# Antibody Fv variants against a DUF1659 domain-containing protein

Target, a DUF1659 domain-containing protein (residues unprefixed): MSSKLQVRVSGIDFTYSEGAISGVTLRFNVTDPLGKINSNGRVDATTEEYMTAHFSEHGIEALPRLVAKKIAERYDIGEDIDLED

Starting Fv (heavy chain H: and light chain L:, each numbered sequentially): VH: EVQLQESGPSLVKPSQTLSLTCSVTGDSVSRKHWSWIRKFPGNKLEYMGYILYDGDTYYHPSLKSRISITRDTSKNQYYLQLNSVTTEDTATYYCARFDGKYWGQGTSVTVSS VL: DIVLTQSPATLSVTPGDSVSLSCRASQSVLSLLHWYQQKSHESPRLLIKYASTRLSGIPSRFSGSGSGTDFTLSINSVETEDFGMYFCQQLVTFPVTFGGGTKLEIK

Here is the predicted structure of the unmutated complex.
């Protein structure tokens, strides 16, 4: 059985408009238990996406799941990631 | 199944410290976010604060000078400490998972001489 | 702080009636609003998350709608177990706040 990649969120930057959060940038690193992949970067999320993830049941996994979803949306993989479930 | 249970005193004297424990089973204190919420006489709810999976805390501004939320991940518990209580702190205290799906049964605390 | 104003404060109804409960926010909360039920001597129970998503196990007679500042919880054909308090909660900014509640009671 292969181990899956693990996303670690290393930083969060908020964008403000008219005194309110208008956007979120998540900085991330990828941990590969097999040691074959080394990756890091940034993704942008909307305020609603961030808050939905933050307030979800996923706790420590909430933001990594959001990062994975944002990355997947930019690849043509044809799959939606449900951040609430 | 996730279960939360509050424990602690039901009577505290003014100027003392209220200390409550939330015991969690079926879920991990170290992997989720957890809240303390209280309900005053007259049915007003107040979100007192919460502790994140990494131990960072956030407190209601009106309580910030006298509240502390802590945890012991080896016991799968988290705690409320409220210093310098007055009769206005008389309420039912709830622990809850941050997403609002699971709550303890609540513990009634009276602050009285 | 975001103030949530619930109206009416009390609804007196007969089982079988359909009702609507209002929650109005002092500023936009997007769709980041939850609805809770609390019966006497019980803990709050989450009914609706994110304005309109019913939790698993909640009867289909409960529904939520709205976004921004104006939100509604609807109960079609109230049953005797539905009597109690209903609270809205916003999740867009700290401190997290609740509405003052609506009491649903038997007429």
């Amino acid at each position: 059985m292969s181990s899956k990649l693990q996303v670690r969120v290393s930083g969060i930057d908020f964008t403000y408009s008219e005194g309110a959060i208008s956007g979120v940038t998540l900085r991330f690193n990828v941990t590969d238990p097999l040691g074959k992949i080394n990756s890091n970067g940034r993704v942008d999320a909307t305020t609603e996406e961030y808050m939905t993830a933050h307030f979800s049941e996923h706790g420590i996994e909430a933001l990594p799941r959001l990062v994975a979803k944002k990355i997947a949306e930019r690849y043509d993989i044809g799959e939606d990631i449900d951040l609430e479930d | 199944e996730v279960q939360l249970q509050e424990s602690g005193p039901s009577l505290v004297k003014p100027s003392q410290t209220l200390s409550l424990t939330c015991s969690v089973t079926g879920d991990s204190v170290s992997r989720k976010h957890w809240s303390w919420i209280r309900k005053f006489p007259g049915n007003k709810l107040e979100y007192m604060g919460y502790i994140l999976y990494d131990g960072d805390t956030y407190y209601h501004p009106s309580l910030k000078s006298r509240i502390s939320i802590t945890r012991d991940t080896s016991k799968n518990q988290y705690y409320l400490q409220l210093n310098s209580v007055t009769t206005e702190d008389t309420a039912t205290y709830y622990c809850a998972r941050f997403d609002g799906k699971y709550w303890g049964q609540g513990t009634s605390v009276t602050v009285s001489s | 702080d975001i103030v949530l104003t619930q109206s009416p404060a009390t609804l007196s109804v007969t089982p079988g009636d359909s009702v609507s409960l209002s929650c109005r926010a002092s500023q936009s909360v997007l769709s980041l609003l939850h609805w809770y039920q609390q019966k006497s001597h019980e803990s709050p129970r989450l009914l609706i998350k994110y304005a309109s998503t019913r939790l698993s196990g909640i009867p289909s007679r409960f529904s939520g709608s709205g976004s921004g500042t104006d939100f509604t919880l609807s109960i079609n054909s109230v049953e005797t177990e539905d009597f109690g308090m209903y609270f809205c909660q916003q999740l867009v900014t700290f401190p997290v706040t609740f509405g003052g509640g609506t009491k649903l009671e038997i007429k």

All structures and binding outcomes described here are computed predictions, and none is an experimental measurement.

## 1. L:L32E

L:L32, in CDR-L1, rests against target helix residues E48 and M51. The Fv carrying L:L32E is predicted to bind far worse than the starting sequence, which remains the working design. No reliable bound arrangement emerges. A likely reason is that glutamate brings a negative charge next to E48 while depriving M51 of a nonpolar partner.

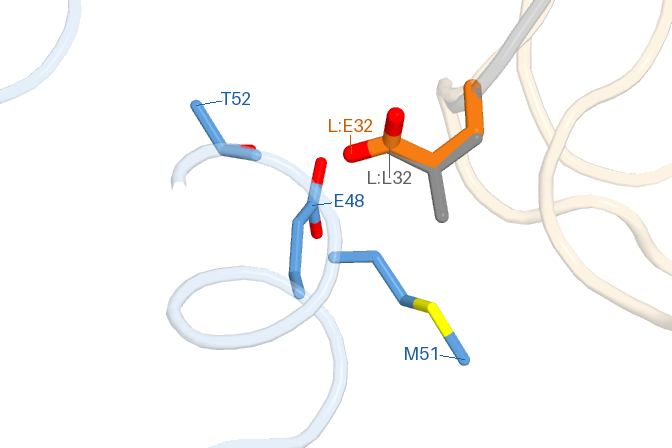
L:L32E laid onto the earlier pose, with the old side chain gray, the new one orange, and target E48, M51 and T52 blue. These views use one predicted model apiece and draw its polar contacts as dashes; some don't hold up in repeat predictions, and the text doesn't count them.

## 2. H:H33V+H:D99W

H:H33 in CDR-H1 contacts target G59, while H:D99 in CDR-H3 lies against S56 and the similarly charged E57. The predicted verdict on the pair is greatly reduced binding, and it is dropped. The variant cannot be placed on the target with confidence. Tryptophan may crowd the target loop, or valine may support it poorly, outweighing any relief of charge repulsion.

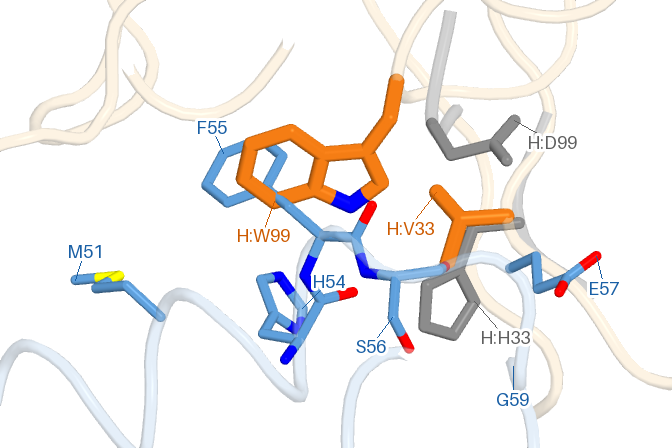
H:H33V+H:D99W overlaid on the earlier pose, near target S56, E57 and G59.

## 3. L:S31G+L:Y50L

L:S31 in CDR-L1 grazes target E48, and L:Y50 in CDR-L2 leans on T52 and hydrogen-bonds to its backbone. With both edits, modelled binding holds about steady, and the working design is retained. Glycine still grazes E48, whereas leucine loses the hydrogen bond and only brushes T52. This suggests that the tyrosine's bond is dispensable.

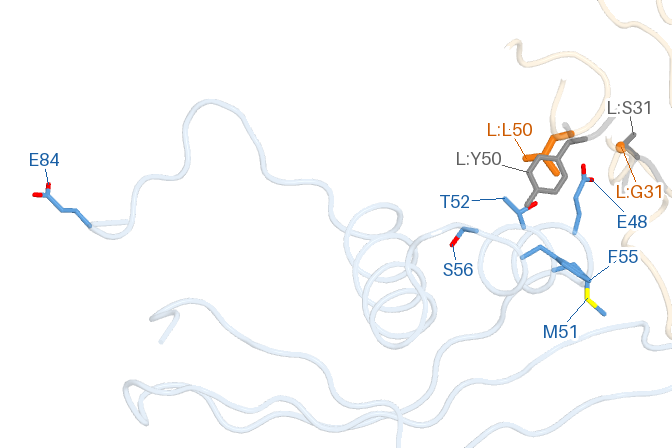
L:S31G+L:Y50L with target residues including E48, M51 and T52.

## 4. H:D56G+L:T93Q

Neither H:D56 in CDR-H2 nor L:T93 in CDR-L3 makes a consistent target contact. Tighter binding is computed for this variant, which becomes the working design. L:Q93 now lightly touches target G19 and A20, while H:G56 stays out of contact. The longer glutamine may extend the interface, and removing an aspartate may suit this acidic target, but the two contributions cannot be separated.

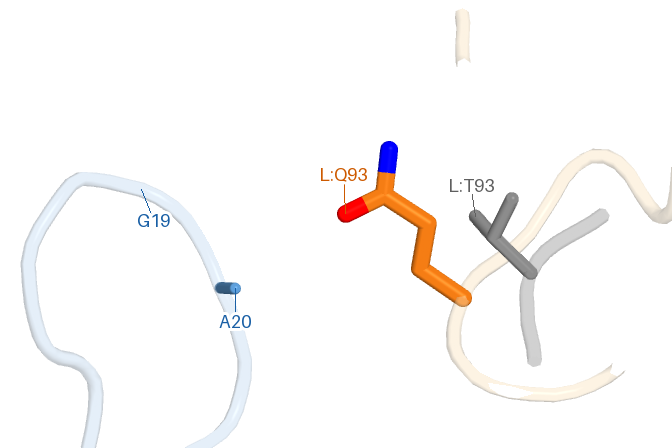
L:T93Q beside target G19 and A20.

## 5. L:L30I+L:S31G

In CDR-L1, L:L30 sits against target T47 and E48, and L:S31 just reaches E48. The variant shows reduced binding in the prediction and is set aside. Isoleucine keeps only the E48 contact, and glycine has no stable partner. The loop may fit the helix less well with a beta-branched residue. Although L:S31G is tolerated in variant 3, neither edit is tested alone.

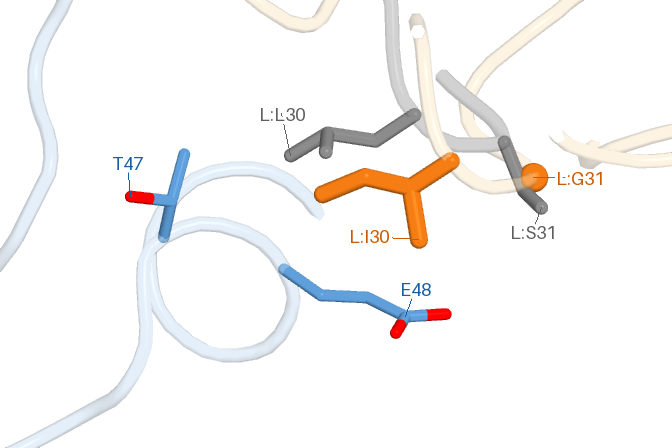
L:L30I+L:S31G beside target T47 and E48.

## 6. H:Y53Q

H:Y53 in CDR-H2 lies against I60 in the target loop. According to the model, H:Y53Q likely diminishes binding severely, so the tyrosine stays. The variant has no dependable pose from which to read contacts. A flexible polar amide is plausibly a poor partner for the hydrophobic I60.

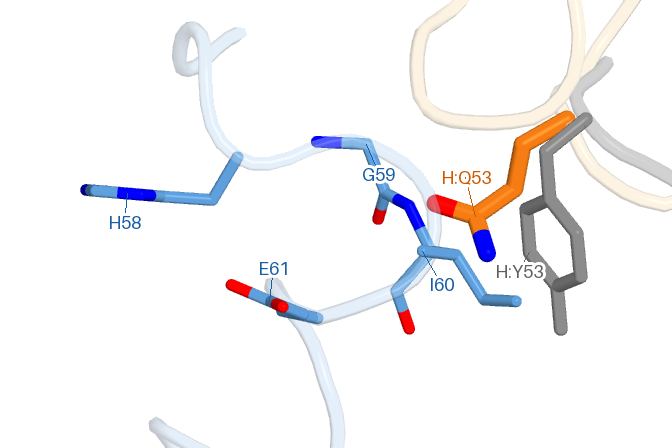
H:Y53Q superimposed on the earlier pose, with target H58, G59, I60 and E61.

## 7. H:F98Q

H:F98 in CDR-H3 contacts target H54 and F55. The Fv carrying H:F98Q outperforms the working design in predicted binding and replaces it. Glutamine keeps the F55 contact, H:Y50 now settles against H54, and L:L30 loses its contact with T47. Removing the phenyl ring may let H54 sit more favorably against CDR-H2, so the benefit could be indirect.

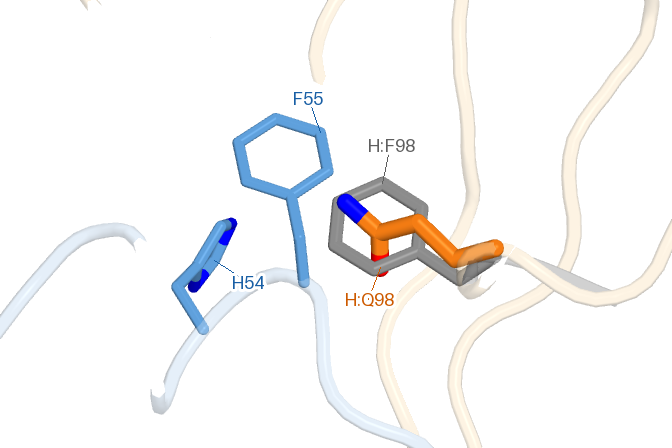
H:F98Q next to target H54 and F55.

## 8. H:Y50W

H:Y50 in CDR-H2 now both touches target H54 and hydrogen-bonds to it. The model's verdict on H:Y50W is reduced binding, and the edit is discarded. Tryptophan contacts F55 instead, giving up both interactions with H54. The larger ring lacks tyrosine's hydroxyl and probably cannot reproduce its pairing with the histidine.

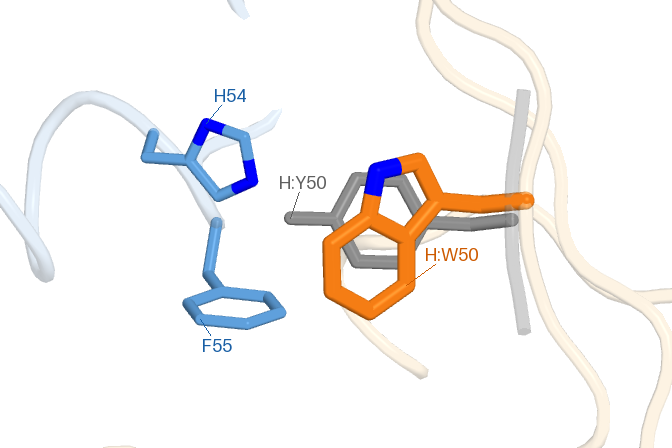
H:Y50W next to target H54 and F55.

## 9. H:R31V+L:Y50I

H:R31 in CDR-H1 contacts target I60, shares a backbone-to-backbone hydrogen bond with it, and forms a salt bridge with E61. L:Y50 touches T52 and bonds to its backbone. Predicted binding stays roughly level, and neither edit is carried forward.

Valine preserves both I60 interactions without the salt bridge, and isoleucine scarcely reaches T52. Elsewhere, H:Y50 gains a contact with F55, L:L32 gains one with T52, and the L:S31 backbone hydrogen-bonds to E48. Either the lost polar interactions contribute little or these gains offset them.

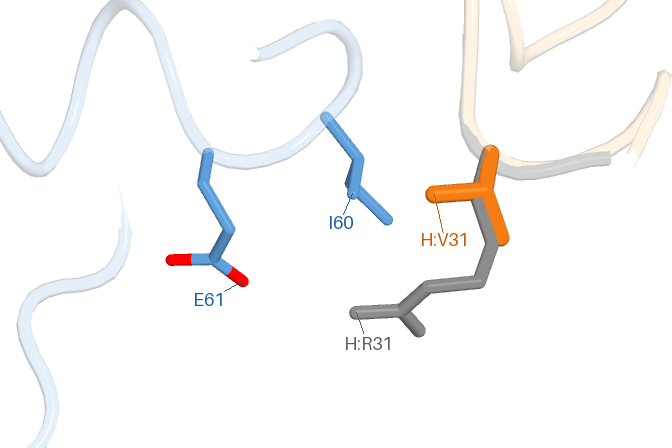
H:R31V alongside target I60 and E61.

## 10. L:S31R

L:S31 makes only a glancing contact with target E48. Essentially unaltered binding is computed for L:S31R, so the serine remains. Arginine likewise only skims E48 and forms no salt bridge. An opposite charge nearby apparently adds little unless the two side chains engage.

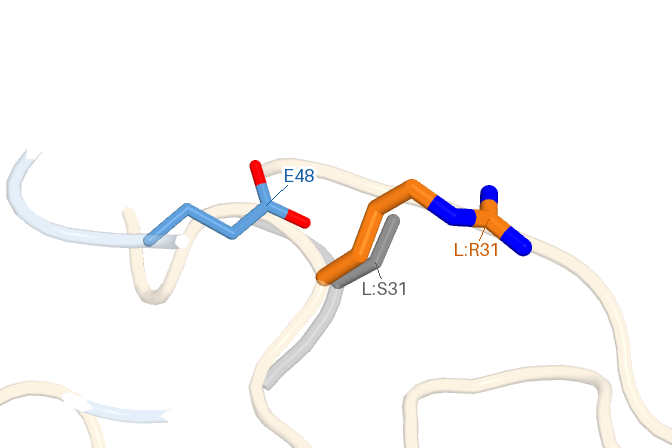
L:S31R near target E48.

## 11. L:L30F+L:V92S

L:L30 rests on target E48, and L:V92 in CDR-L3 brushes T47 and M51. The variant shows improved predicted binding and becomes the working design. Both new residues keep their predecessors' contacts, while L:L32 gains one with T52. The light-chain loops may seat more closely on the helix, but neither edit can be credited individually.

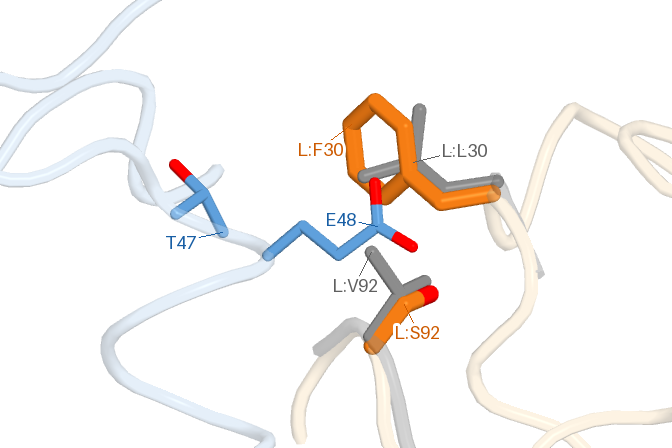
L:L30F+L:V92S with target T47 and E48.

## 12. H:Y53S+L:Y50L

H:Y53 contacts target I60, and L:Y50 holds T52 through packing and a hydrogen bond. The model indicates that the pair likely has little effect on binding, and both tyrosines are kept. Serine still contacts I60, while leucine only grazes T52. H:Y50 gains a contact with F55, and H:L52 gains one with H54.

A ring at H:53 thus appears not to be essential. Compact serine may allow an adjustment that the glutamine of variant 6 does not, although the surrounding sequence also differs.

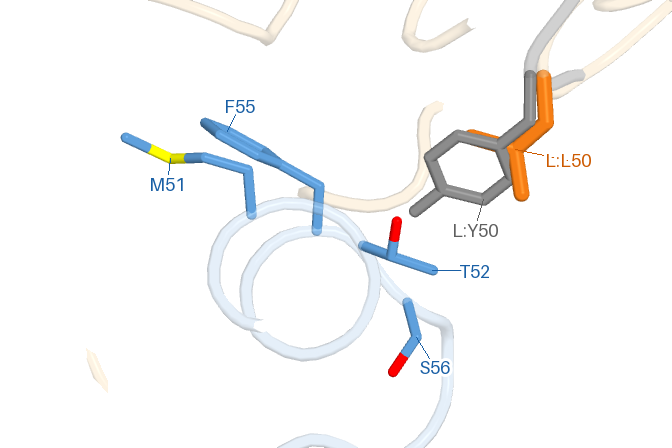
L:Y50L with target M51, T52, F55 and S56.

## 13. H:Y53R+L:L32Y

H:Y53 lies on target I60, and L:L32 now sits among E48, M51 and T52. The Fv carrying both edits falls far below the working design in predicted binding and is rejected. No trustworthy pose is obtained. A long, charged arginine may suit I60 poorly, and tyrosine may be too bulky for the leucine's site. Either could suffice, since both positions are sensitive to earlier single edits.

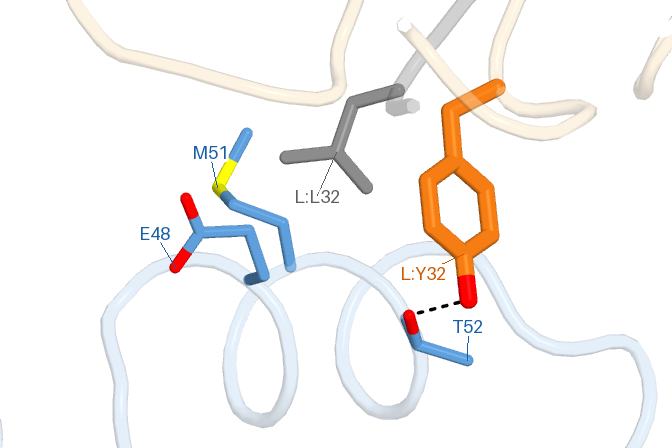
L:L32Y with target E48, M51 and T52.

## 14. H:Y50V+L:L91I

H:Y50 contacts and hydrogen-bonds to target H54, and L:L91 in CDR-L3 lies against F55. The computed verdict is sharply reduced binding, leaving the working design in place. Valine makes no lasting target contact, while isoleucine still meets F55. L:L32 loses M51 and T52, and L:Q93 loses A20.

Hydrogen bonds appear from H:K32 to the E57 backbone and from H:Q98 to H54, and H:L52 reaches H54. These apparently cannot offset the lost tyrosine interactions and light-chain packing, though either edit could drive the rearrangement.

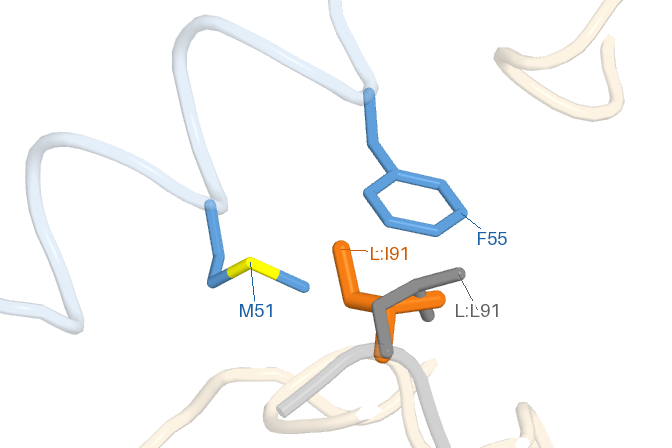
L:L91I beside target M51 and F55.

## 15. H:V29I

H:V29 in CDR-H1 has no persistent contact with the target. With H:V29I, predicted binding holds about steady, and the edit is not adopted. Isoleucine also stays clear of the target, which probably explains why its extra carbon matters little.

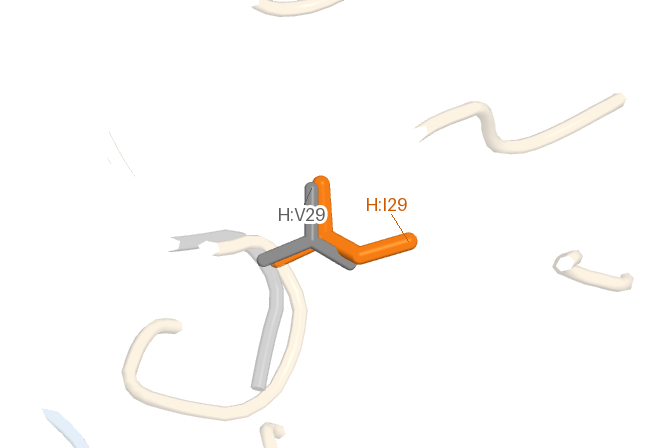
H:V29I, with no target residue near enough to be drawn.

## Final design and target preferences

The best design is variant 11, which carries H:D56G+H:F98Q+L:L30F+L:V92S+L:T93Q. It is predicted to bind far better than the starting Fv, with moderate confidence in the modelled interface.

Final Fv: VH: EVQLQESGPSLVKPSQTLSLTCSVTGDSVSRKHWSWIRKFPGNKLEYMGYILYDGGTYYHPSLKSRISITRDTSKNQYYLQLNSVTTEDTATYYCARQDGKYWGQGTSVTVSS VL: DIVLTQSPATLSVTPGDSVSLSCRASQSVFSLLHWYQQKSHESPRLLIKYASTRLSGIPSRFSGSGSGTDFTLSINSVETEDFGMYFCQQLSQFPVTFGGGTKLEIK

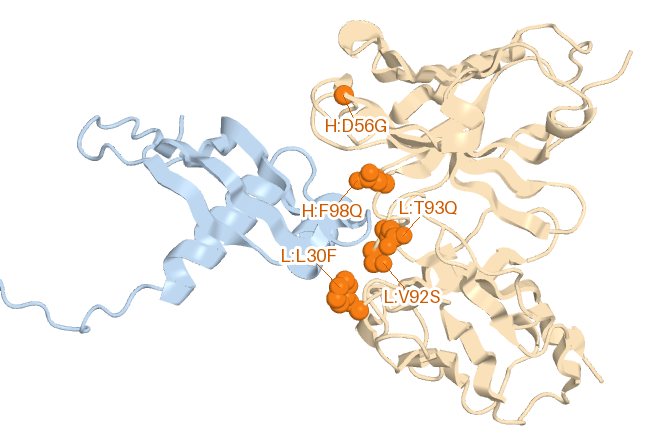
The final complex, with the target pale blue, the binder pale orange, and side chains that differ from the start as orange spheres.

The predictions favor mostly nonpolar contact along the target helix. L:L32 meets E48, M51 and T52, L:F94 spans M51 and F55, and L:L91 and L:V96 also adjoin F55, although L:F94 and L:V96 are never varied. Around H54 and F55, the favored combination is a hydrogen-bonding tyrosine at H:50 with glutamine rather than phenylalanine at H:98. L:F30 with L:S92, and H:G56 with L:Q93, are supported only as pairs.

On the target loop, H:R31 and H:Y53 hold I60, while H:K32, H:D99 and a salt bridge from H:R97 engage E57. Valine at H:31, serine at H:53 and leucine or isoleucine at L:50 are tolerated in paired edits, so the E61 salt bridge and the T52 hydrogen bond appear replaceable.

The predictions disfavor glutamate at L:32, glutamine at H:53 and tryptophan at H:50. They also disfavor H:H33V+H:D99W, L:L30I+L:S31G, H:Y53R+L:L32Y and H:Y50V+L:L91I, where individual effects remain unresolved. Overall, they suggest that side-chain fit around M51, H54, F55 and I60 matters more than placing positive charge near the target's glutamates.